Fitting a nanobody to phosphinothricin acetyltransferase

The site on this bacterial phosphinothricin acetyltransferase posed a problem of mixed chemistry. Leucine, valine, proline and tyrosine offered nonpolar surface, but they lay among arginines, glutamates and aspartates. A binder had to cover the greasy patches without stranding those charges away from water.

The target sequence was: MIREMLPTDGPRVLDIYNMGLESRNATFETTVPLWSDWDKNHLKHSRFVWDADGVVIGWVALSPVSARVMYQGVVEVSIYLDTSCVQKGIGSLLMNHVIQSSENHGIWTLYSSVFPENEGTLKLHDKFNFRCIGYREKIAKLDGVWRDTLLLERRSSVVGKD

The starting nanobody was: QVQLQESGGGLVQAGSSLRLACAATGSTSGLTSMGWYRQAPGKQRGMVAIIFGGGWTYYADSVKGRFTISRDNAKNTVYLQMNSLKPEDTATYYCHAASMKYDGKSFSKKEYWGQGTQVTVSS

This is the structural model for those sequences.
């Protein structure tokens, strides 16, 4: 069910990402990137998909939060699900898997910037013990509307603990 | 379509506690956040505490550890427990609520404010 993301998944990964863009509740981005740009901007490890009998219906990936080397263990987590999928718990399985993979690769902090209106992602992050480290009031526009974001963070209890 | 009614303000001595309540009525099912802002004379209105979906909360640094926001979903009521009150907490406290919905074409964003309740903390 969960497996490593392959380059051949690229078209489907971007289709699911576009569903998130169209929701206007997942990201400030409004255009789908080229796969080469997406691939370059995400870590090469800790990329997974949920494969339902040959159909990818969700993915998770990590991206750097800074180019500065001292922040190499701090990354942003992104989870996107096919919006037509009625199966529950896929987001939790993807999050659990990426947490384990991130720790195996030396990542000590997962970061997420979320719209407060996205109740599904808020419940998911609460389940995995993210904490709110900030609230950004009217930080940017999406389609002409000022949006707030919550900044959420999970500090690993096993990586970098000393 | 949403009405907010604050209560619980008053005049108290420094070090005392107060509990503010904000009852929401009307079309409340679409609200994505509720909270408290305050404004002292000559100052800008500022965030005090907000509660979001899933019980997530955020506090201004000046009240963190002293104030607690909570929500009674059955009554559509948000509370602000204010402990260890200081003269600097003197302000008009406003209940705020927000909704935002995207229908596939446009956003429907709405913000609602109460009329305010006065909190005065004497030294």
């Amino acid at each position: 069910m969960i497996r490593e993301m392959l380059p051949t998944d690229g078209p489907r990964v971007l289709d699911i990402y576009n569903m998130g863009l169209e929701s206007r509740n997942a990201t400030f981005e409004t255009t789908v990137p080229l796969w080469s740009d997406w691939d370059k901007n995400h870590l090469k490890h800790s990329r997974f998909v949920w494969d339902a009998d040959g159909v990818v219906i969700g993915w998770v990936a990590l991206s750097p939060v800074s180019a500065r080397v001292m922040y190499q263990g701090v990354v942003e987590v992104s989870i996107y699900l096919d919006t037509s999928c009625v199966q529950k718990g896929i987001g939790s399985l993807l999050m659990n898997h990426v947490i384990q993979s991130s720790e195996n690769h030396g990542i000590w902090t997962l970061y997420s910037s979320v719209f407060p209106e996205n109740e599904g992602t808020l419940k998911l992050h609460d389940k995995f013990n993210f904490r709110c480290i900030g609230y950004r009031e009217k930080i940017a526009k999406l389609d002409g509307v000022w949006r707030d974001t919550l900044l959420l963070e999970r500090r690993s209890s096993v990586v970098g603990k000393d | 379509q949403v009405q907010l009614q604050e209560s619980g303000g008053g005049l108290v001595q420094a070090g005392s506690s107060l509990r503010l309540a904000c009852a929401a009525t009307g079309s409340t099912s679409g609200l994505t956040s509720m909270g408290w802002y305050r404004q002292a004379p000559g100052k800008q209105r500022g965030m005090v505490a907000i509660i979001f979906g899933g019980g997530w909360t955020y506090y201004a640094d000046s009240v963190k550890g002293r104030f607690t926001i909570s929500r009674d979903n059955a009554k559509n009521t948000v509370y602000l427990q204010m402990n260890s009150l200081k003269p600097e907490d003197t302000a008009t406290y406003y209940c705020h609520a927000a909704s935002m919905k995207y229908d596939g074409k446009s956003f429907s964003k709405k913000e609602y404010w109460g009329q305010g309740t006065q909190v005065t903390v004497s030294s």

Residues are numbered sequentially along each chain, not by an antibody scheme. Nobody measured binding here; all structures and outcomes were computed predictions.

At the outset, the binder's CDR2 loop placed Ile50, Phe52 and Tyr58 around the target's Tyr135, while binder Trp56 lay against the helix bearing Leu122. CDR3 reached toward the target's Arg24 and Arg147. Each trial was compared with the template, the best design up to that point, and the residues changed were always the binder's.

The first trial put tyrosine in place of Ile50, tryptophan in place of Phe107 and phenylalanine in place of Glu111. Together they were predicted to impair binding severely. Ile50 had rested on the target's Tyr135, Phe107 had lain among Arg24, Leu142, Asp143, Val145 and Arg147, and Glu111 had grazed Lys138. The variant could not be placed reliably. Added bulk may have crowded the interface, though no single change could be blamed.

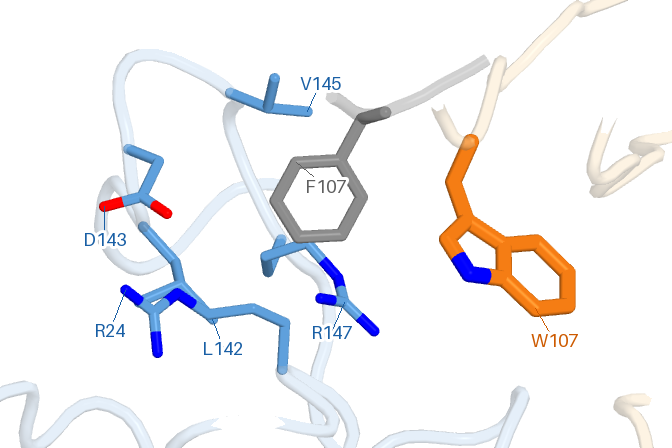
Tryptophan in place of Phe107, overlaid on the template's pose near target Arg24, Leu142 and Arg147, with the old side chain gray, the new one orange and the target blue. The close-ups each come from a single predicted structure, whose polar contacts are dashed; the text goes by what most predictions agree on, which may be fewer bonds.

The second trial combined alanine in place of Ile50, aspartate in place of Phe52 and methionine in place of Gly53. Binding was predicted to diminish sharply, and no dependable complex emerged. Phe52 had covered the target's Pro116, Tyr135 and Leu150, a poor home for a charge. Alanine also offered Tyr135 less surface, and methionine added bulk where glycine had just brushed Leu122. Any of these might have mattered.

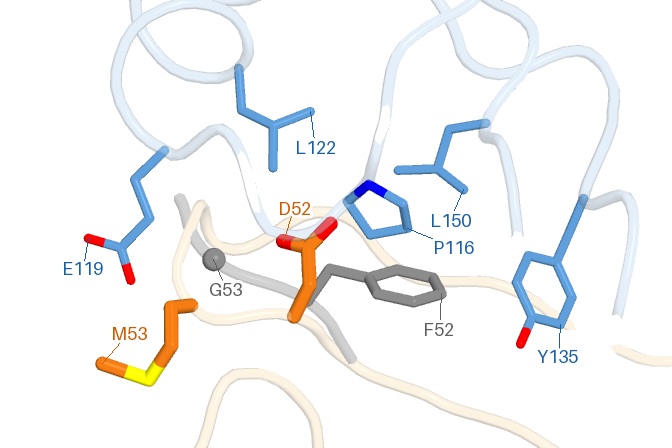
Aspartate in place of Phe52 and methionine in place of Gly53, overlaid on the template's pose near target Pro116, Leu122 and Tyr135.

The third trial used only glutamate in place of Phe52, which was predicted to impair binding greatly. Where the ring had packed on the target's Pro116, Tyr135 and Leu150, there was now no trustworthy arrangement. Burying a carboxylate costs it its water, and this patch probably offered little in return.

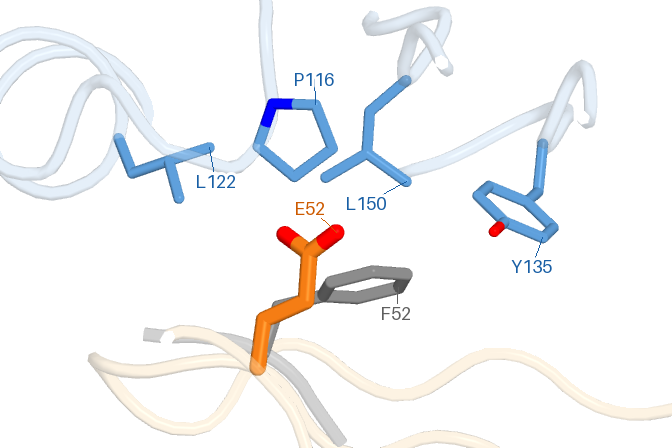
Glutamate in place of Phe52, overlaid on the template's pose beside target Pro116, Tyr135 and Leu150.

With asparagine in place of Tyr58, the fourth trial was predicted to diminish binding steeply. The tyrosine had lain across the target's Gly134 and Tyr135, and the variant found no convincing position. A short, polar amide presumably could not replace the broad face of a ring.

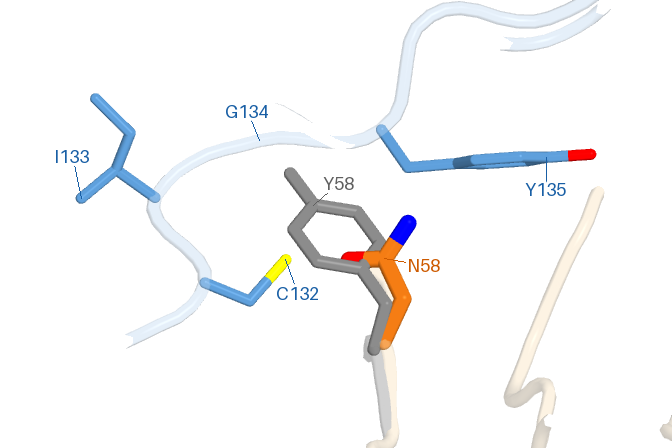
Asparagine in place of Tyr58, overlaid on the template's pose near target Gly134 and Tyr135.

The fifth trial brought methionine in place of Trp56, isoleucine in place of Tyr58 and aspartate in place of Met100. The set was predicted to impair binding badly. Trp56 had donated a hydrogen bond to the backbone of the target's Leu122 and packed against His125, Asp126, Phe130, Leu152 and their neighbors. Met100 had touched Glu117 and Arg147. No reliable complex formed, perhaps because the aromatic rings were gone, or because aspartate would approach the like charge of Glu117.

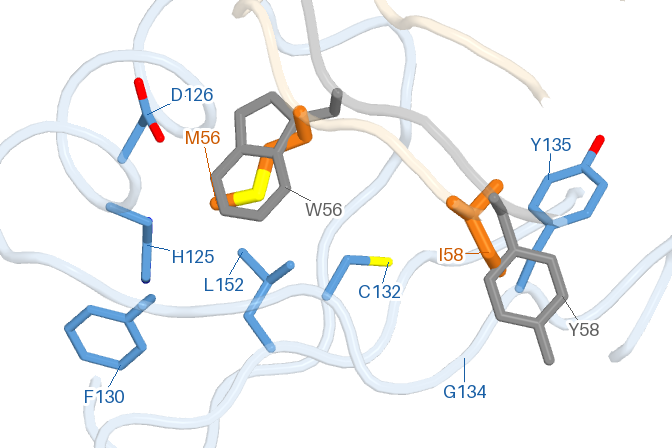
Methionine in place of Trp56 and isoleucine in place of Tyr58, with target His125, Asp126, Phe130 and Tyr135.

In the sixth trial, tryptophan in place of Phe52 was predicted to diminish binding drastically, leaving the nanobody's position uncertain. The side chain was still aromatic, so the likely trouble was size or shape. The space by the target's Pro116, Tyr135 and Leu150 apparently held a phenyl ring more easily than an indole.

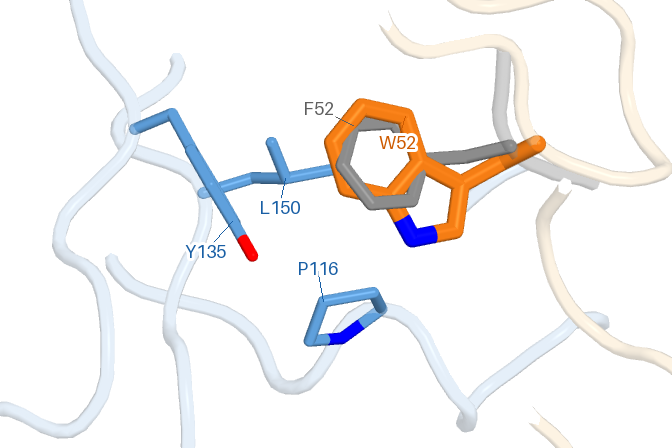
Tryptophan in place of Phe52, overlaid on the template's pose against target Pro116, Tyr135 and Leu150.

Histidine in place of Gly53 made up the seventh trial and was predicted to impair binding heavily. Glycine had made only glancing contact with the target's Leu122, and the variant had no credible placement. There may have been no room for a side chain, or CDR2 may have needed a backbone shape that glycine adopts easily.

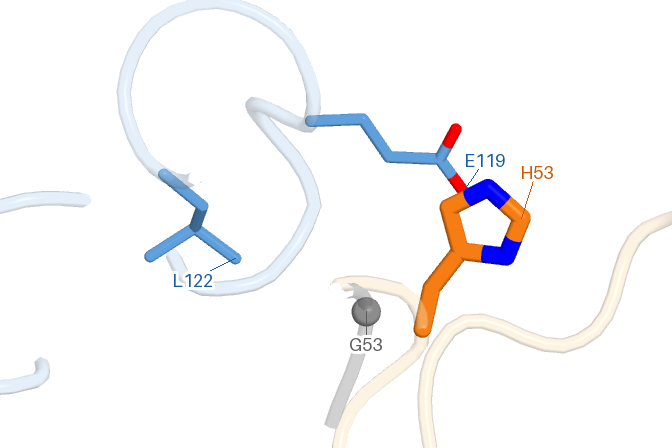
Histidine in place of Gly53, overlaid on the template's pose near target Glu119 and Leu122.

The eighth trial put leucine in place of Phe107, and this was predicted to improve binding. Leucine kept the packing on the target's Leu142, Val145 and Arg147 but gave up Arg24 and Asp143. The shorter reach did not itself explain the gain, although a compact, branched side chain may have fitted the nonpolar center of this patch more comfortably. The variant became the template.

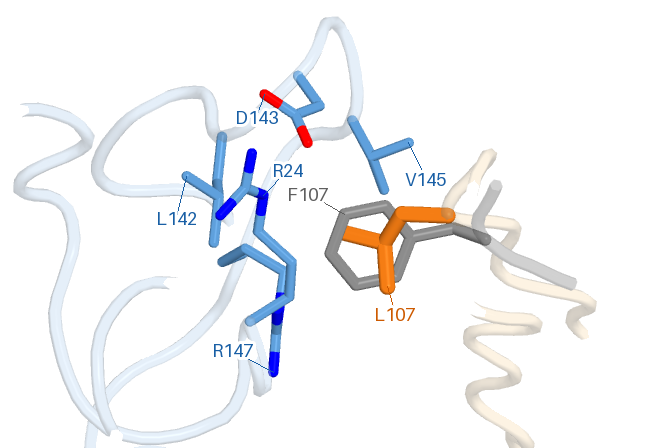
Leucine in place of Phe107, among target Arg24, Leu142, Asp143, Val145 and Arg147.

The ninth trial introduced asparagine in place of Gly53, methionine in place of Leu107 and histidine in place of Ser108. These were predicted to diminish binding greatly. Asn53 gained a hydrogen bond to the target's Glu119, and binder Tyr102 gained one to the backbone of Glu22. But Met107 touched Arg24 instead of Leu142, Val145 and Arg147, His108 lost serine's faint contact with Val145, and binder Met100 left Val145 too. The new hydrogen bonds seemingly did not repay the lost packing.

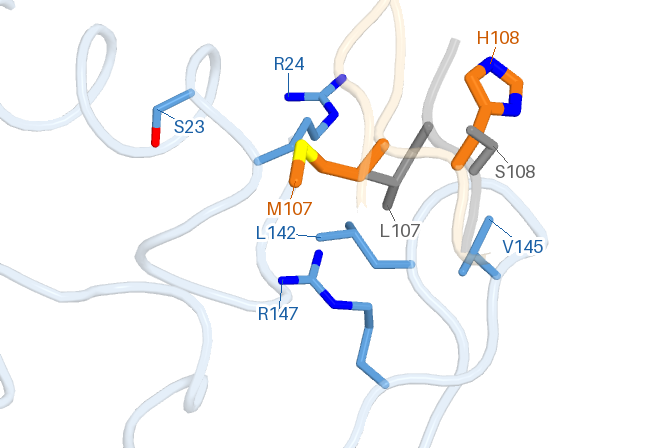
Methionine in place of Leu107 and histidine in place of Ser108, with target Arg24, Leu142, Val145 and Arg147.

For the tenth trial, methionine in place of Tyr58 was predicted to impair binding severely. In this template the tyrosine covered the target's Cys132, Gly134 and Tyr135; methionine missed only Gly134. Glycine leaves the backbone exposed for a flat ring to lie on, so a flexible chain may have been a poor substitute despite being nonpolar.

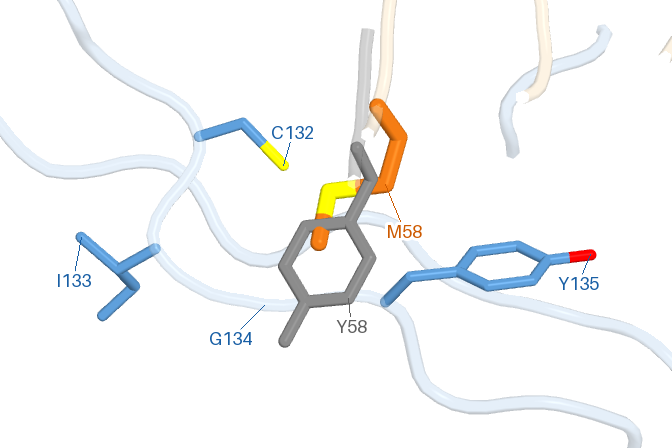
Methionine in place of Tyr58, beside target Cys132, Gly134 and Tyr135.

Leucine in place of Tyr102, the eleventh trial, was predicted to diminish binding. Both side chains packed on the target's Ser23 and Arg24, so the local contacts gave no explanation. Binder Leu107, however, lost touch with Arg147, suggesting that the change had unsettled another part of CDR3.

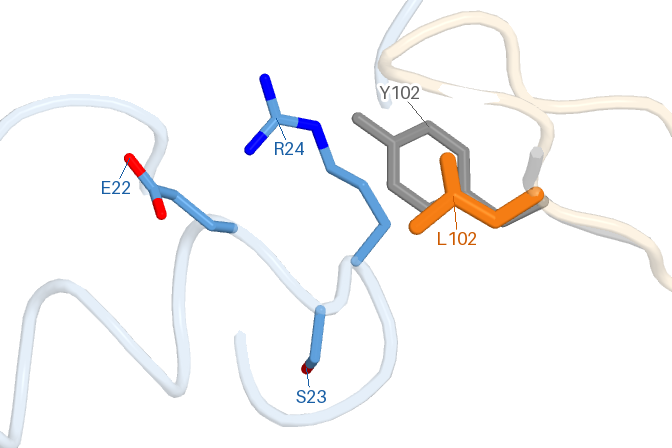
Leucine in place of Tyr102, near target Glu22, Ser23 and Arg24.

The twelfth trial joined isoleucine in place of Trp56, leucine in place of Tyr58 and aspartate in place of Glu111. Binding was predicted to be greatly impaired, with no dependable arrangement of the partners. The changes removed the rings lying on the target's Leu122 and Tyr135 and shortened a side chain that, in this template, formed a salt bridge with Lys138. Their separate costs remained unknown.

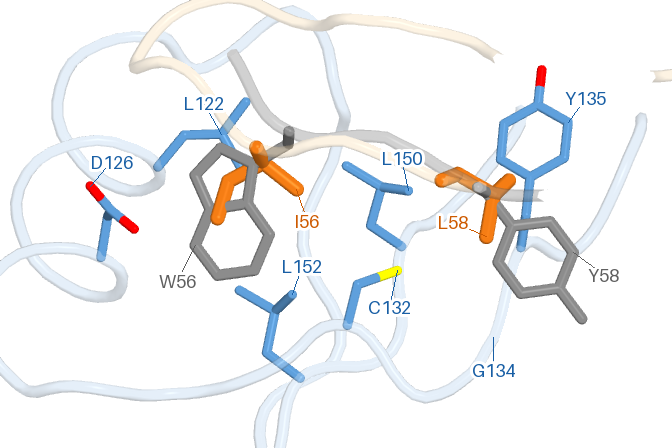
Isoleucine in place of Trp56 and leucine in place of Tyr58, with target Leu122, Asp126, Gly134 and Tyr135.

In the thirteenth trial came methionine in place of Phe52, tryptophan in place of Met100 and methionine in place of Tyr102. They were predicted to diminish binding sharply, and the complex was left unresolved. Phe52 had covered the target's Pro116, Tyr135 and Leu150, and Tyr102 had met Ser23 and Arg24. An indole may have been too bulky where Met100 had fitted among Glu117, Val145 and Arg147, but that was not tested alone.

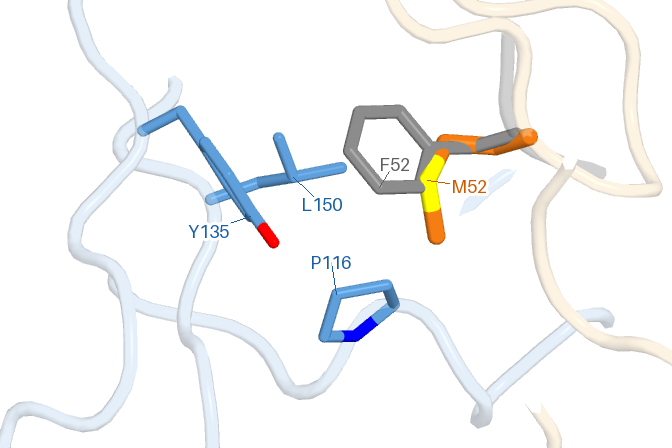
Methionine in place of Phe52, overlaid on the template's pose by target Pro116, Tyr135 and Leu150.

The fourteenth trial, histidine in place of Met100, was predicted to impair binding drastically. Methionine's packing on the target's Glu117, Val145 and Arg147 gave way to no reliable placement at all. A supple chain can follow the hydrocarbon stems of charged residues, which a stiff, polar ring probably could not do here.

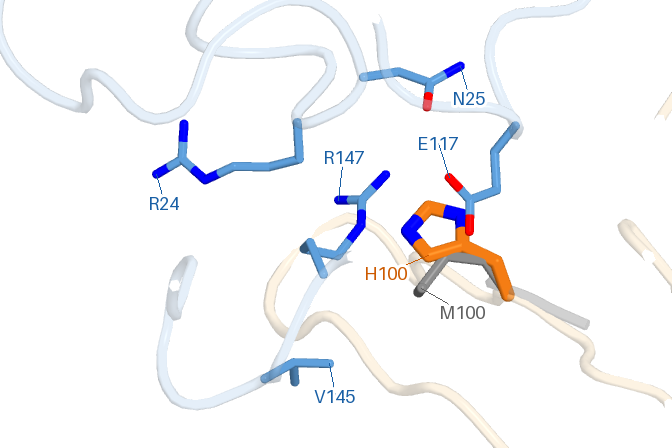
Histidine in place of Met100, near target Glu117, Val145 and Arg147.

The fifteenth trial combined methionine in place of Phe52, phenylalanine in place of Tyr58 and threonine in place of Tyr102. This combination was predicted to boost binding, and it became the template. The nanobody shifted on the target. Phe58 left Cys132 and Gly134 and took over the Pro116, Tyr135 and Leu150 patch formerly held by Phe52, perhaps more easily for lacking a hydroxyl. Met52 packed on Pro116 and Glu117, while Thr102 kept Arg24 but not Ser23.

Binder Met47, in the framework, gained packing on the target's Tyr135 and Glu137 and a backbone hydrogen bond to the latter. In exchange, binder Thr32 left Glu117, Tyr37 lost its hydrogen bond to Glu137, and Trp56 lost its bond to Leu122. No change could be credited alone, and Met52 had fared very differently with other partners in the thirteenth trial.

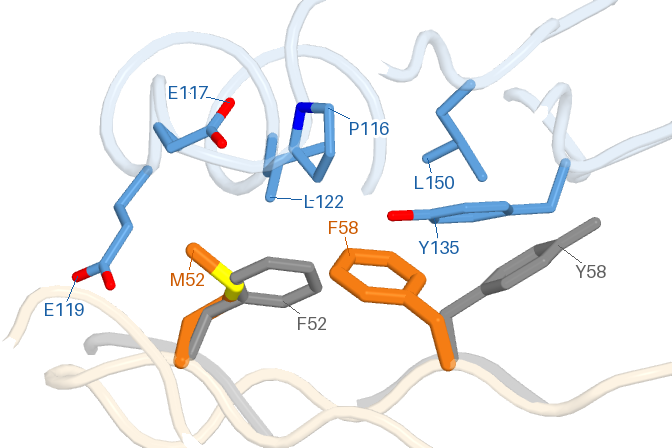
Phenylalanine in place of Tyr58 and methionine in place of Phe52, with the old binder overlaid on the new pose near target Pro116, Glu117, Tyr135 and Leu150.

That design was the best overall. Carrying Met52, Phe58, Thr102 and Leu107, it had a confidently modelled interface and was predicted to bind far better than the starting nanobody.

Its sequence was: QVQLQESGGGLVQAGSSLRLACAATGSTSGLTSMGWYRQAPGKQRGMVAIIMGGGWTFYADSVKGRFTISRDNAKNTVYLQMNSLKPEDTATYYCHAASMKTDGKSLSKKEYWGQGTQVTVSS

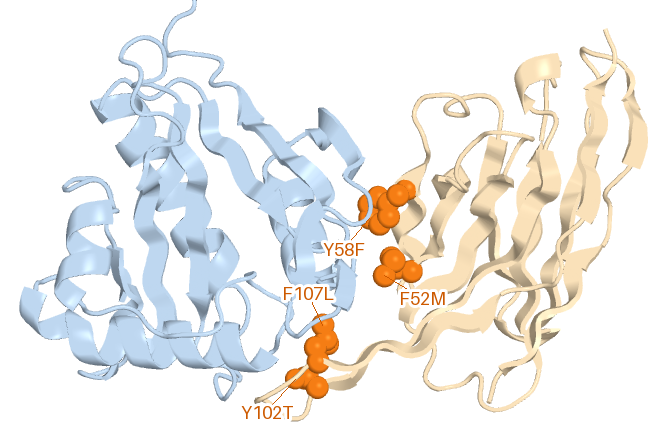
The whole final complex, with the target pale blue, the binder pale orange and the side chains that differ from the start as orange spheres.

Above all, the predictions favored a phenyl ring on the target's Pro116, Tyr135 and Leu150, supplied from binder position 52 or 58, with Ile50 alongside. They favored an aromatic residue at 58 throughout. Trp56 stayed on the target helix, finally against Glu119, Leu122, Lys123 and Asp126, though it was never changed alone. In CDR3, they favored flexible methionine at 100 and compact leucine at 107, which in the final complex again reached Arg24 and Asp143 as well as Leu142, Val145 and Arg147. Backbone hydrogen bonds from binder Met47, Gly54, Lys105 and Leu107 tied down the edges.

The predictions disfavored a negative charge or an indole at 52, a larger residue at Gly53, a non-aromatic side chain at 58, histidine at 100 and leucine at 102. On this surface, they appeared to reward well-fitted nonpolar packing more than extra bulk or extra hydrogen bonds.